An isoleucine on one of the target's helices is the landmark of this site, a hydrophobic side chain with a proline, a phenylalanine and charged residues around it. The target is a DNA-directed RNA polymerase from Bacillaceae, possibly just one domain of it.

Target sequence: MYYQINGLKDIHKLLTNERKIGGVIEVNTLRLQTGEVYENAIITHIDLLGSSIYAFGFVTEDLQNIIVNINELSLLQEPKHKKVCEVNNQAYKTTKTKAKIKYLKRLVDLNKDSMNPIFLEELKMIIEDIGFSTIKNEINTSIIDLENRTYSIA

Starting minibinder, 69 residues: MTYEEAREKIAKLLEVEDDNQDKKAMKEVVREYFGIDISDKELDTMIEIAKGPDNGGADTFLSDVDKLQ

Predicted starting complex, target first:
């Protein structure tokens, strides 16, 4: 599911609900007051003091983690809630996809002979996030058959 | 037991590495709060998810157990 982003509070809400919502927040252009421009930045966190935003964190196309005071943020152009497979930041997409594949492999190993509904729900979320074709190329097809049989029965 | 009590106990147990006593304690929290028994495989899956890359923690653990009902 995709969520609309109309302000920094929407970004904060999405970040605090990341497990339930999935996906990431990518900004076409992030500009600092000092003139630095970052294309395809991934927003990682917003720090609050009480109800006030005071710091902002993002990852660059070179996978640098940058934290700035909110007063240094000039603009965010086209912030969008995206699935990992839809991210334009290629280095981030590759790194996050590999991490999710490793995580999925551990879950599969734990659930080889199980009809665990929690595993099946998590598998669905991972497939949706990193894409079926990515999983098909990296994971045993028996996982895919189990997920398909579950949805066919339902 | 209250939700906050269950959450705090689960959160502490998730911080401690793989011990049969920790898993037994987690099952006791689940039995006390939800009134159900979960298998070792179910517990292992929910622990792995709660510690997963999206940092779900104790809230995710308890939500996932609730879904088993």
């Amino acid at each position: 599911m995709y969520y609309q982003i109309n302000g920094l509070k929407d970004i904060h809400k999405l970040l605090t609900n990341e497990r339930k919502i999935g996906g990431v927040i990518e900004v076409n252009t992030l500009r600092l007051q000092t003139g630095e421009v970052y294309e395809n930045a991934i927003i990682t966190h917003i720090d609050l003091l009480g109800s006030s935003i005071y710091a902002f964190g993002f990852v660059t196309e070179d996978l640098q983690n940058i934290i700035v005071n909110i007063n240094e943020l000039s603009l965010l152009q086209e912030p969008k809630h995206k699935k990992v497979c839809e991210v334009n930041n290629q280095a981030y997409k590759t790194t996050k996809t590999k991490a999710k594949i490793k995580y999925l492999k551990r879950l599969v190993d734990l659930n080889k002979d199980s009809m665990n509904p929690i595993f099946l729900e998590e598998l669905k979320m991972i497939i949706e996030d990193i894409g079926f074709s990515t999983i098909k190329n990296e994971i045993n097809t028996s996982i895919i058959d189990l997920e398909n049989r579950t949805y066919s029965i339902a | 037991m209250t939700y906050e009590e269950a959450r705090e106990k689960i959160a502490k147990l998730l911080e401690v590495e793989d011990d049969n006593q920790d898993k037994k304690a987690m099952k006791e929290v689940v039995r006390e709060y939800f009134g159900i028994d979960i298998s070792d495989k179910e517990l292992d899956t929910m622990i792995e998810i709660a510690k997963g890359p999206d940092n779900g923690g104790a809230d995710t653990f308890l939500s996932d157990v609730d879904k088993l009902q």

All structures and outcomes described here are predicted by a model, and none is measured in an experiment.

That isoleucine, Ile118, meets helix 4 of the binder. Binder helix 3 lies against the target's Leu107, Leu110 and Asn111. Each variant is compared with the parent sequence, meaning the best design so far, and an edit is carried forward only if it improves on that parent.

## Variant 1: E48W

The binder's Glu48, in helix 3, lies against target Arg106, Leu107 and Leu110 and forms a salt bridge with the arginine. With E48W, the modelled interface deteriorates. Tryptophan touches the same residues and adds Tyr103, including a hydrogen bond to its backbone, but this apparently does not repay the lost salt bridge.

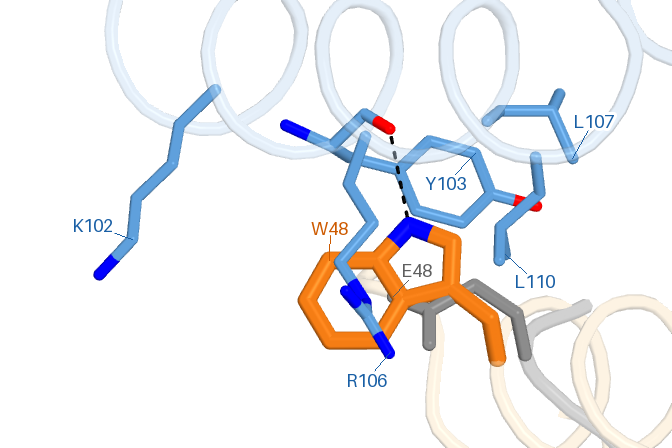
E48W near target Tyr103, Arg106, Leu107 and Leu110, with the old side chain gray, the new one orange and target residues blue. Only one of the repeated predictions is pictured each time, with dashes for its possible hydrogen bonds; only those that persist from model to model count as bonds in the text.

## Variant 2: T45I

T45I replaces a helix 3 threonine that hydrogen-bonds to target Asn111 and touches Phe119. The edit is predicted to be harmless, though it brings no gain and is not kept. Isoleucine rests against target Asn111 and Asn116. Both side chains branch at the beta carbon, so a similar shape may make up for the missing hydrogen bond.

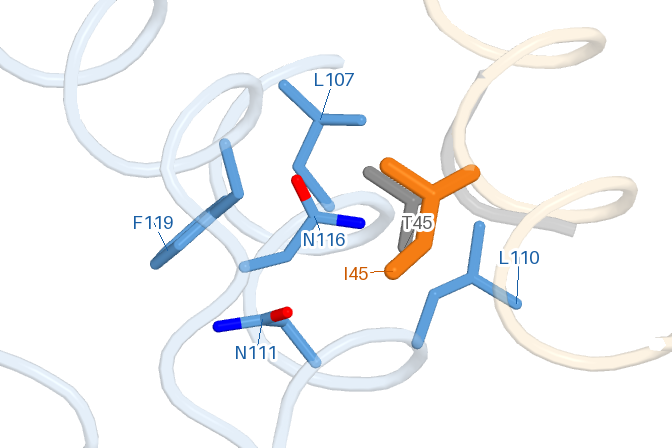
T45I with target Asn111, Asn116 and Phe119.

## Variant 3: K67R

In binder helix 4, Lys67 touches target Ile118 and makes a salt bridge with Glu121. K67R leaves the modelled interaction essentially unchanged. Arginine retains the Ile118 contact and the salt bridge, as one might expect when one long, positive side chain replaces another.

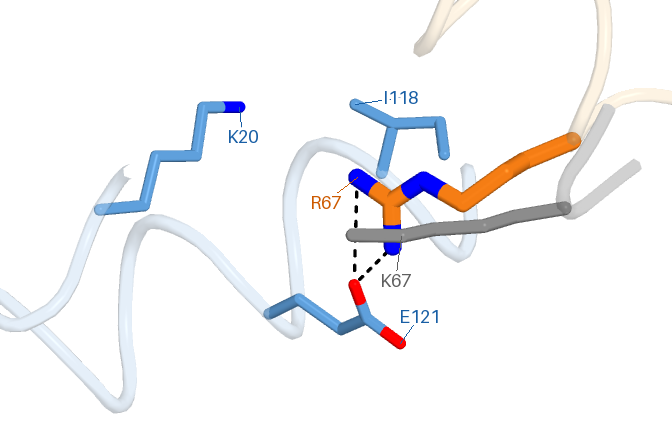
K67R with target Lys20, Ile118 and Glu121.

## Variant 4: T45W

T45W puts tryptophan where the binder's threonine meets target Asn111 and Phe119. The predicted effect is strongly negative. The binder can no longer be placed reliably on the target, so there are no new contacts to interpret. A plausible cause is a lack of room for the indole ring.

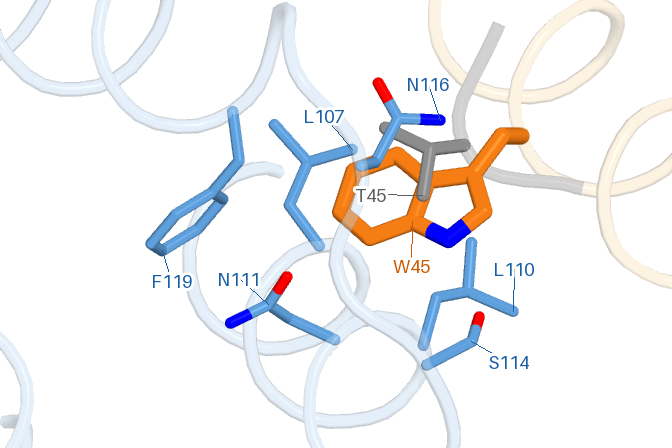
T45W with target Leu107, Leu110, Asn111 and Phe119.

## Variant 5: E48G

E48G removes the binder side chain that pairs with target Arg106 and covers Leu107 and Leu110. This variant is predicted to bind more weakly. Arg106 finds other partners in the binder's Gly48 backbone and Asp18, but position 48 no longer touches the leucines, and binder Asp54 loses its salt bridge to target Lys100. Lost packing and glycine's low helix propensity may both contribute.

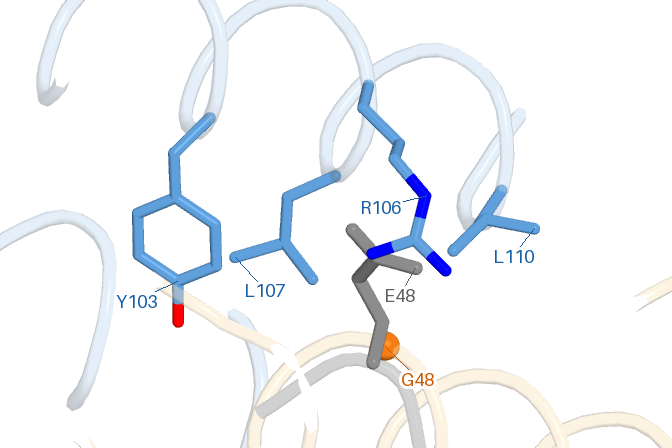
E48G with target Arg106, Leu107 and Leu110.

## Variant 6: K67L

K67L places leucine where the binder's lysine touches target Ile118 and pairs with Glu121. The modelled interface improves, and the edit enters the parent sequence. Leucine contacts both residues without the salt bridge, while binder Thr45 and Met46 now also reach Ile118. A fuller hydrophobic enclosure of that isoleucine seems to be worth more than the charge pair.

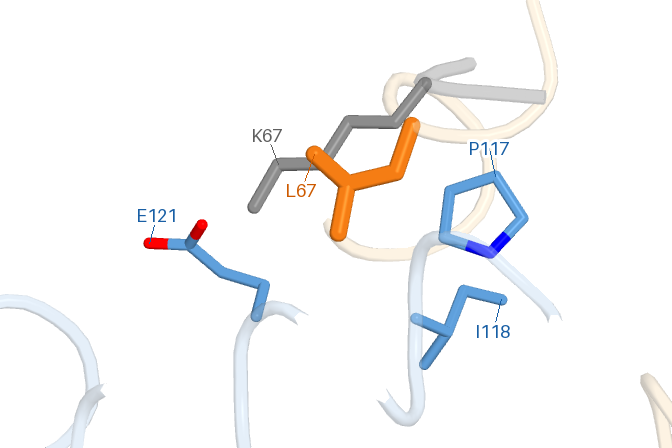
K67L with target Pro117, Ile118 and Glu121.

## Variant 7: E48D

In the new parent sequence, Glu48 touches target Tyr103 as well as Arg106, Leu107 and Leu110. Shortening it by a methylene group with E48D is predicted to be harmful. Aspartate keeps the Arg106 salt bridge and the Leu110 contact but loses Tyr103 and Leu107. Charge alone appears insufficient, since the length of glutamate also supplies packing.

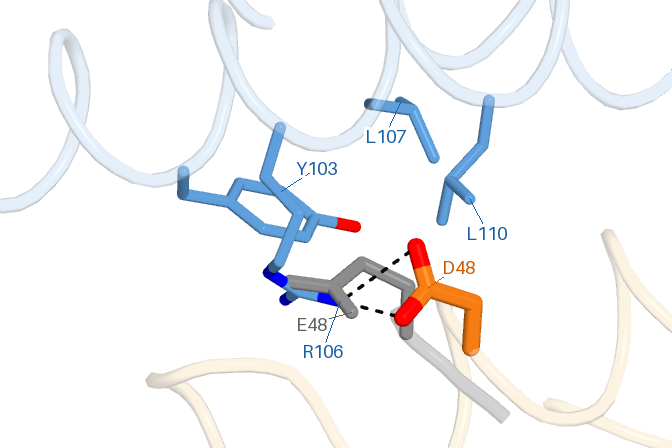
E48D with target Tyr103, Arg106, Leu107 and Leu110.

## Variant 8: L68W

Near the end of binder helix 4, Leu68 sits against target Pro117 and Ile118. With L68W, the modelled interaction gets much weaker. No trustworthy arrangement of the complex emerges. Tryptophan is hydrophobic too, so the trouble may lie in its size and flat shape.

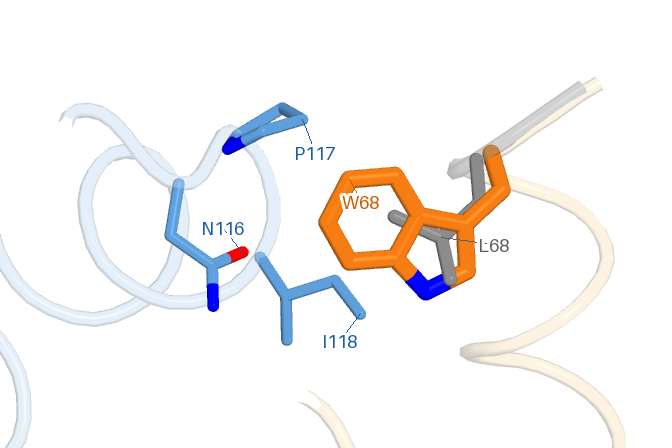
L68W with target Asn116, Pro117 and Ile118.

## Variant 9: L68Y

L68Y offers target Pro117 and Ile118 a tyrosine in place of the same leucine. The modelled interface deteriorates sharply. Tyrosine holds on to Ile118 but not Pro117, and binder Thr45 and Met46 lose touch with Ile118. The ring seems to unsettle the wider hydrophobic cluster.

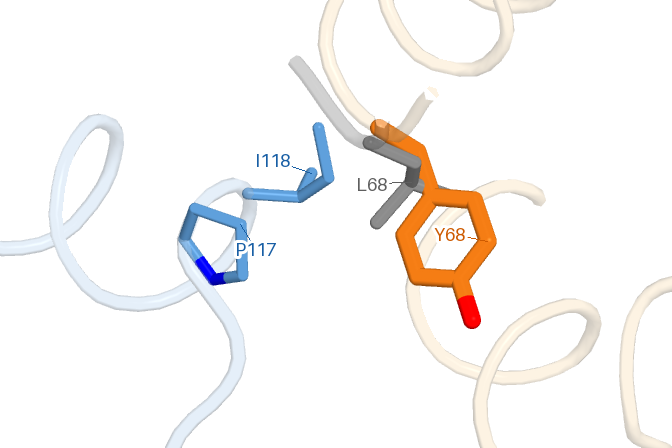
L68Y with target Pro117 and Ile118.

## Variant 10: L68N

L68N exchanges the binder leucine on target Pro117 and Ile118 for a polar residue of similar size. The edit is predicted to be very harmful, and the binder's placement becomes uncertain. Taken with the aromatic variants, this suggests that the position needs both the shape of leucine and its nonpolar surface.

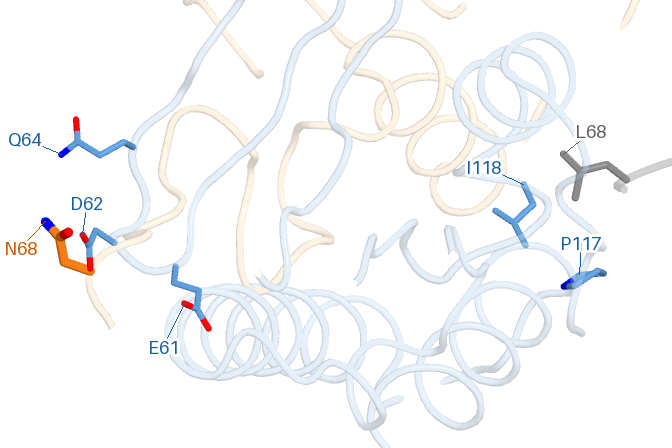
L68N, overlaid on the parent's pose, with target Pro117 and Ile118.

## Variant 11: T45H

The binder's Thr45 now touches target Ile118 and Phe119 while hydrogen-bonding to Asn111. The T45H variant is predicted to bind far more weakly, with no dependable bound structure. Histidine can form hydrogen bonds, but like tryptophan it carries a rigid ring. Since isoleucine is tolerated, the space probably suits compact, beta-branched side chains.

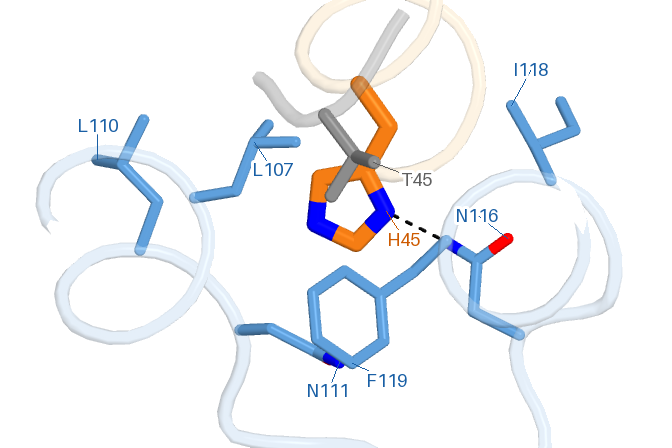
T45H with target Asn111, Asn116, Ile118 and Phe119.

## Variant 12: K41N

Lys41, in binder helix 3, forms a salt bridge with target Asp113. The predicted effect of K41N is positive, and it joins K67L in the parent sequence. Asparagine hydrogen-bonds to the backbone of target Leu110 and to Asn111, Ser114 and Asn116. Its short amide both donates and accepts hydrogen bonds, which likely suits this polar corner where a target helix gives way to a loop.

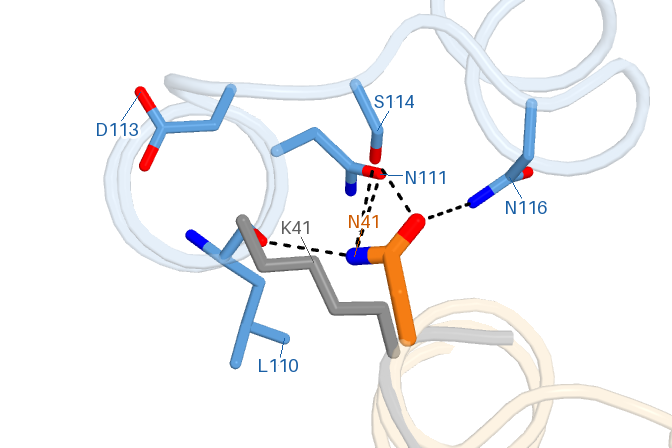
K41N with target Leu110, Asn111, Asp113, Ser114 and Asn116.

## Variant 13: E48F

E48F substitutes phenylalanine for the binder glutamate that spans target Tyr103, Arg106, Leu107 and Leu110. The predicted effect is about neutral, so the parent sequence keeps Glu48. The ring covers the same residues, but the Arg106 salt bridge goes, as does the hydrogen bond from binder Asn41 to the Leu110 backbone. Hydrophobic packing may roughly offset these losses here.

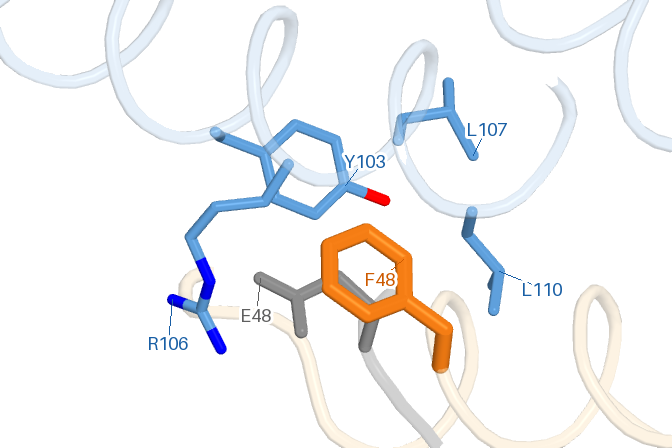
E48F with target Tyr103, Arg106, Leu107 and Leu110.

## Variant 14: I49M

Ile49, in binder helix 3, contacts target Arg19, Leu107 and Glu122. I49M makes the modelled interaction much weaker. Methionine keeps Leu107 and Glu122, loses Arg19 and adds Tyr103 and Ile118, so the contacts do not explain so large a decline. Perhaps a flexible chain fits less well than a rigid, branched one.

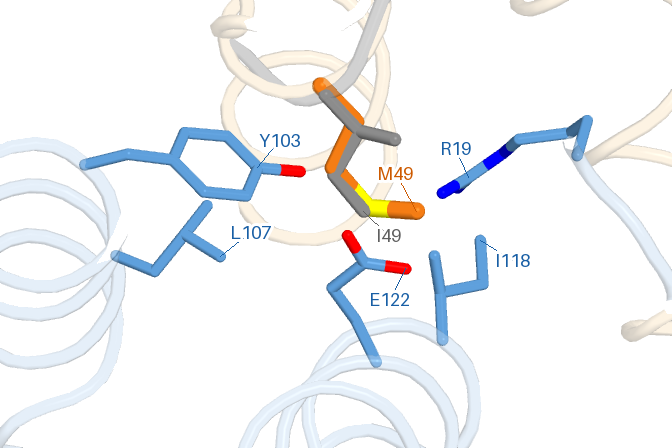
I49M with target Arg19, Tyr103, Leu107, Ile118 and Glu122.

## Variant 15: T60W

Thr60, in binder helix 4, rests against target Arg19. With T60W, the design is predicted to bind more tightly, and the edit is carried forward. Tryptophan extends over target Glu18 as well as Arg19, although binder Ile49 loses its Arg19 contact. Long charged side chains have nonpolar stems, and these probably give the broad ring a surface to lie on.

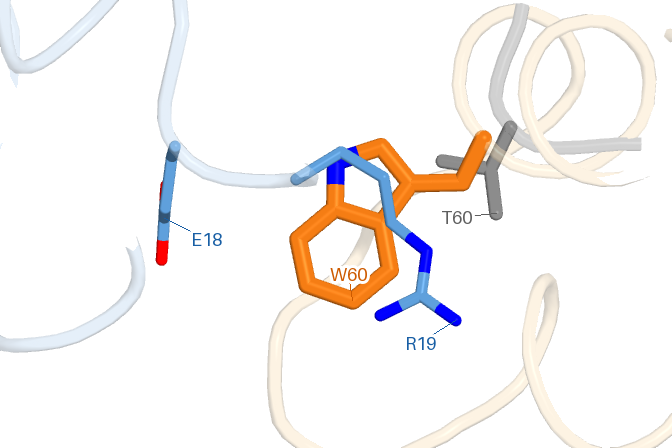
T60W with target Glu18 and Arg19.

## Variant 16: E48F

E48F is now made in the parent sequence carrying Trp60, where Glu48 still pairs with target Arg106 and touches Tyr103, Leu107 and Leu110. The modelled interface deteriorates. Phenylalanine again keeps those neighbours at the cost of the salt bridge and Asn41's bond to the target backbone. Binder Pro53 also loses target Lys96 and Lys100, while binder Trp60 and Asp64 gain target Lys20. The contacts do not clearly explain the difference from variant 13, but an edit's effect can evidently depend on its background.

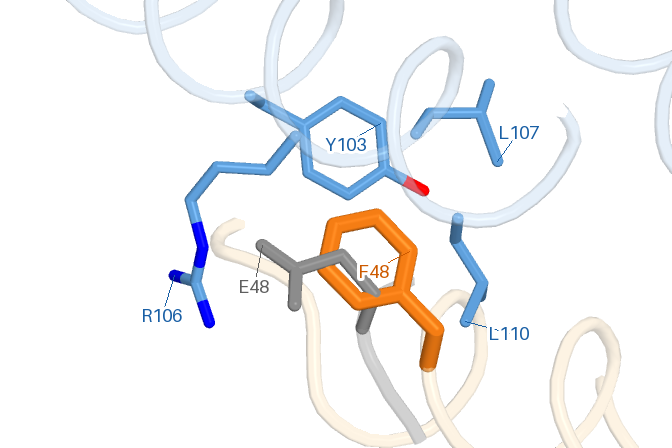
E48F in the Trp60 background, with target Tyr103, Arg106, Leu107 and Leu110.

## What this target wants

The best design combines K41N, T60W and K67L. Its modelled interface is far better than that of the starting design and is predicted with confidence.

Final sequence: MTYEEAREKIAKLLEVEDDNQDKKAMKEVVREYFGIDISDNELDTMIEIAKGPDNGGADWFLSDVDLLQ

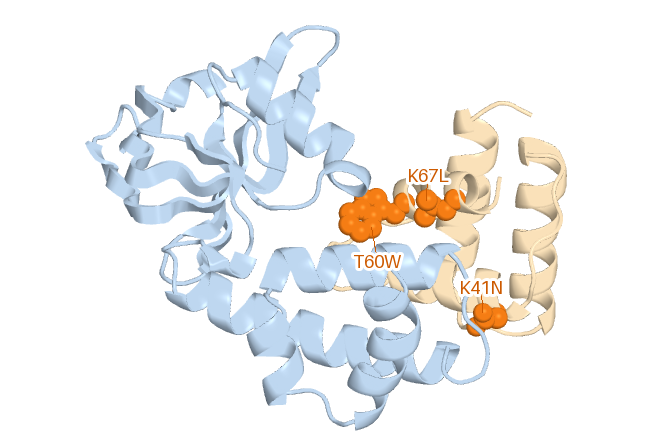
The final complex, with the target pale blue, the binder pale orange and the side chains from K41N, T60W and K67L as orange spheres.

The predictions favor a hydrophobic cluster around target Ile118, built from binder Leu67 and Leu68 together with Thr45 and Met46. They also favor a short amide at binder position 41, facing target Asn111, Ser114 and Asn116, and a broad aromatic ring at position 60, over target Glu18 and Arg19. At position 48, nothing tried surpasses glutamate, which both pairs with target Arg106 and reaches Tyr103 and the nearby leucines.

Shape appears most constrained at binder positions 45, 49 and 68, where the predictions prefer threonine or isoleucine, isoleucine, and leucine, respectively. They argue against rings at 45 or 68, asparagine at 68, methionine at 49, and shorter or aromatic side chains at 48. Salt bridges are best judged one at a time: the modelled interface gains when those at 41 and 67 give way to hydrogen bonds or packing, but no such trade helps at 48.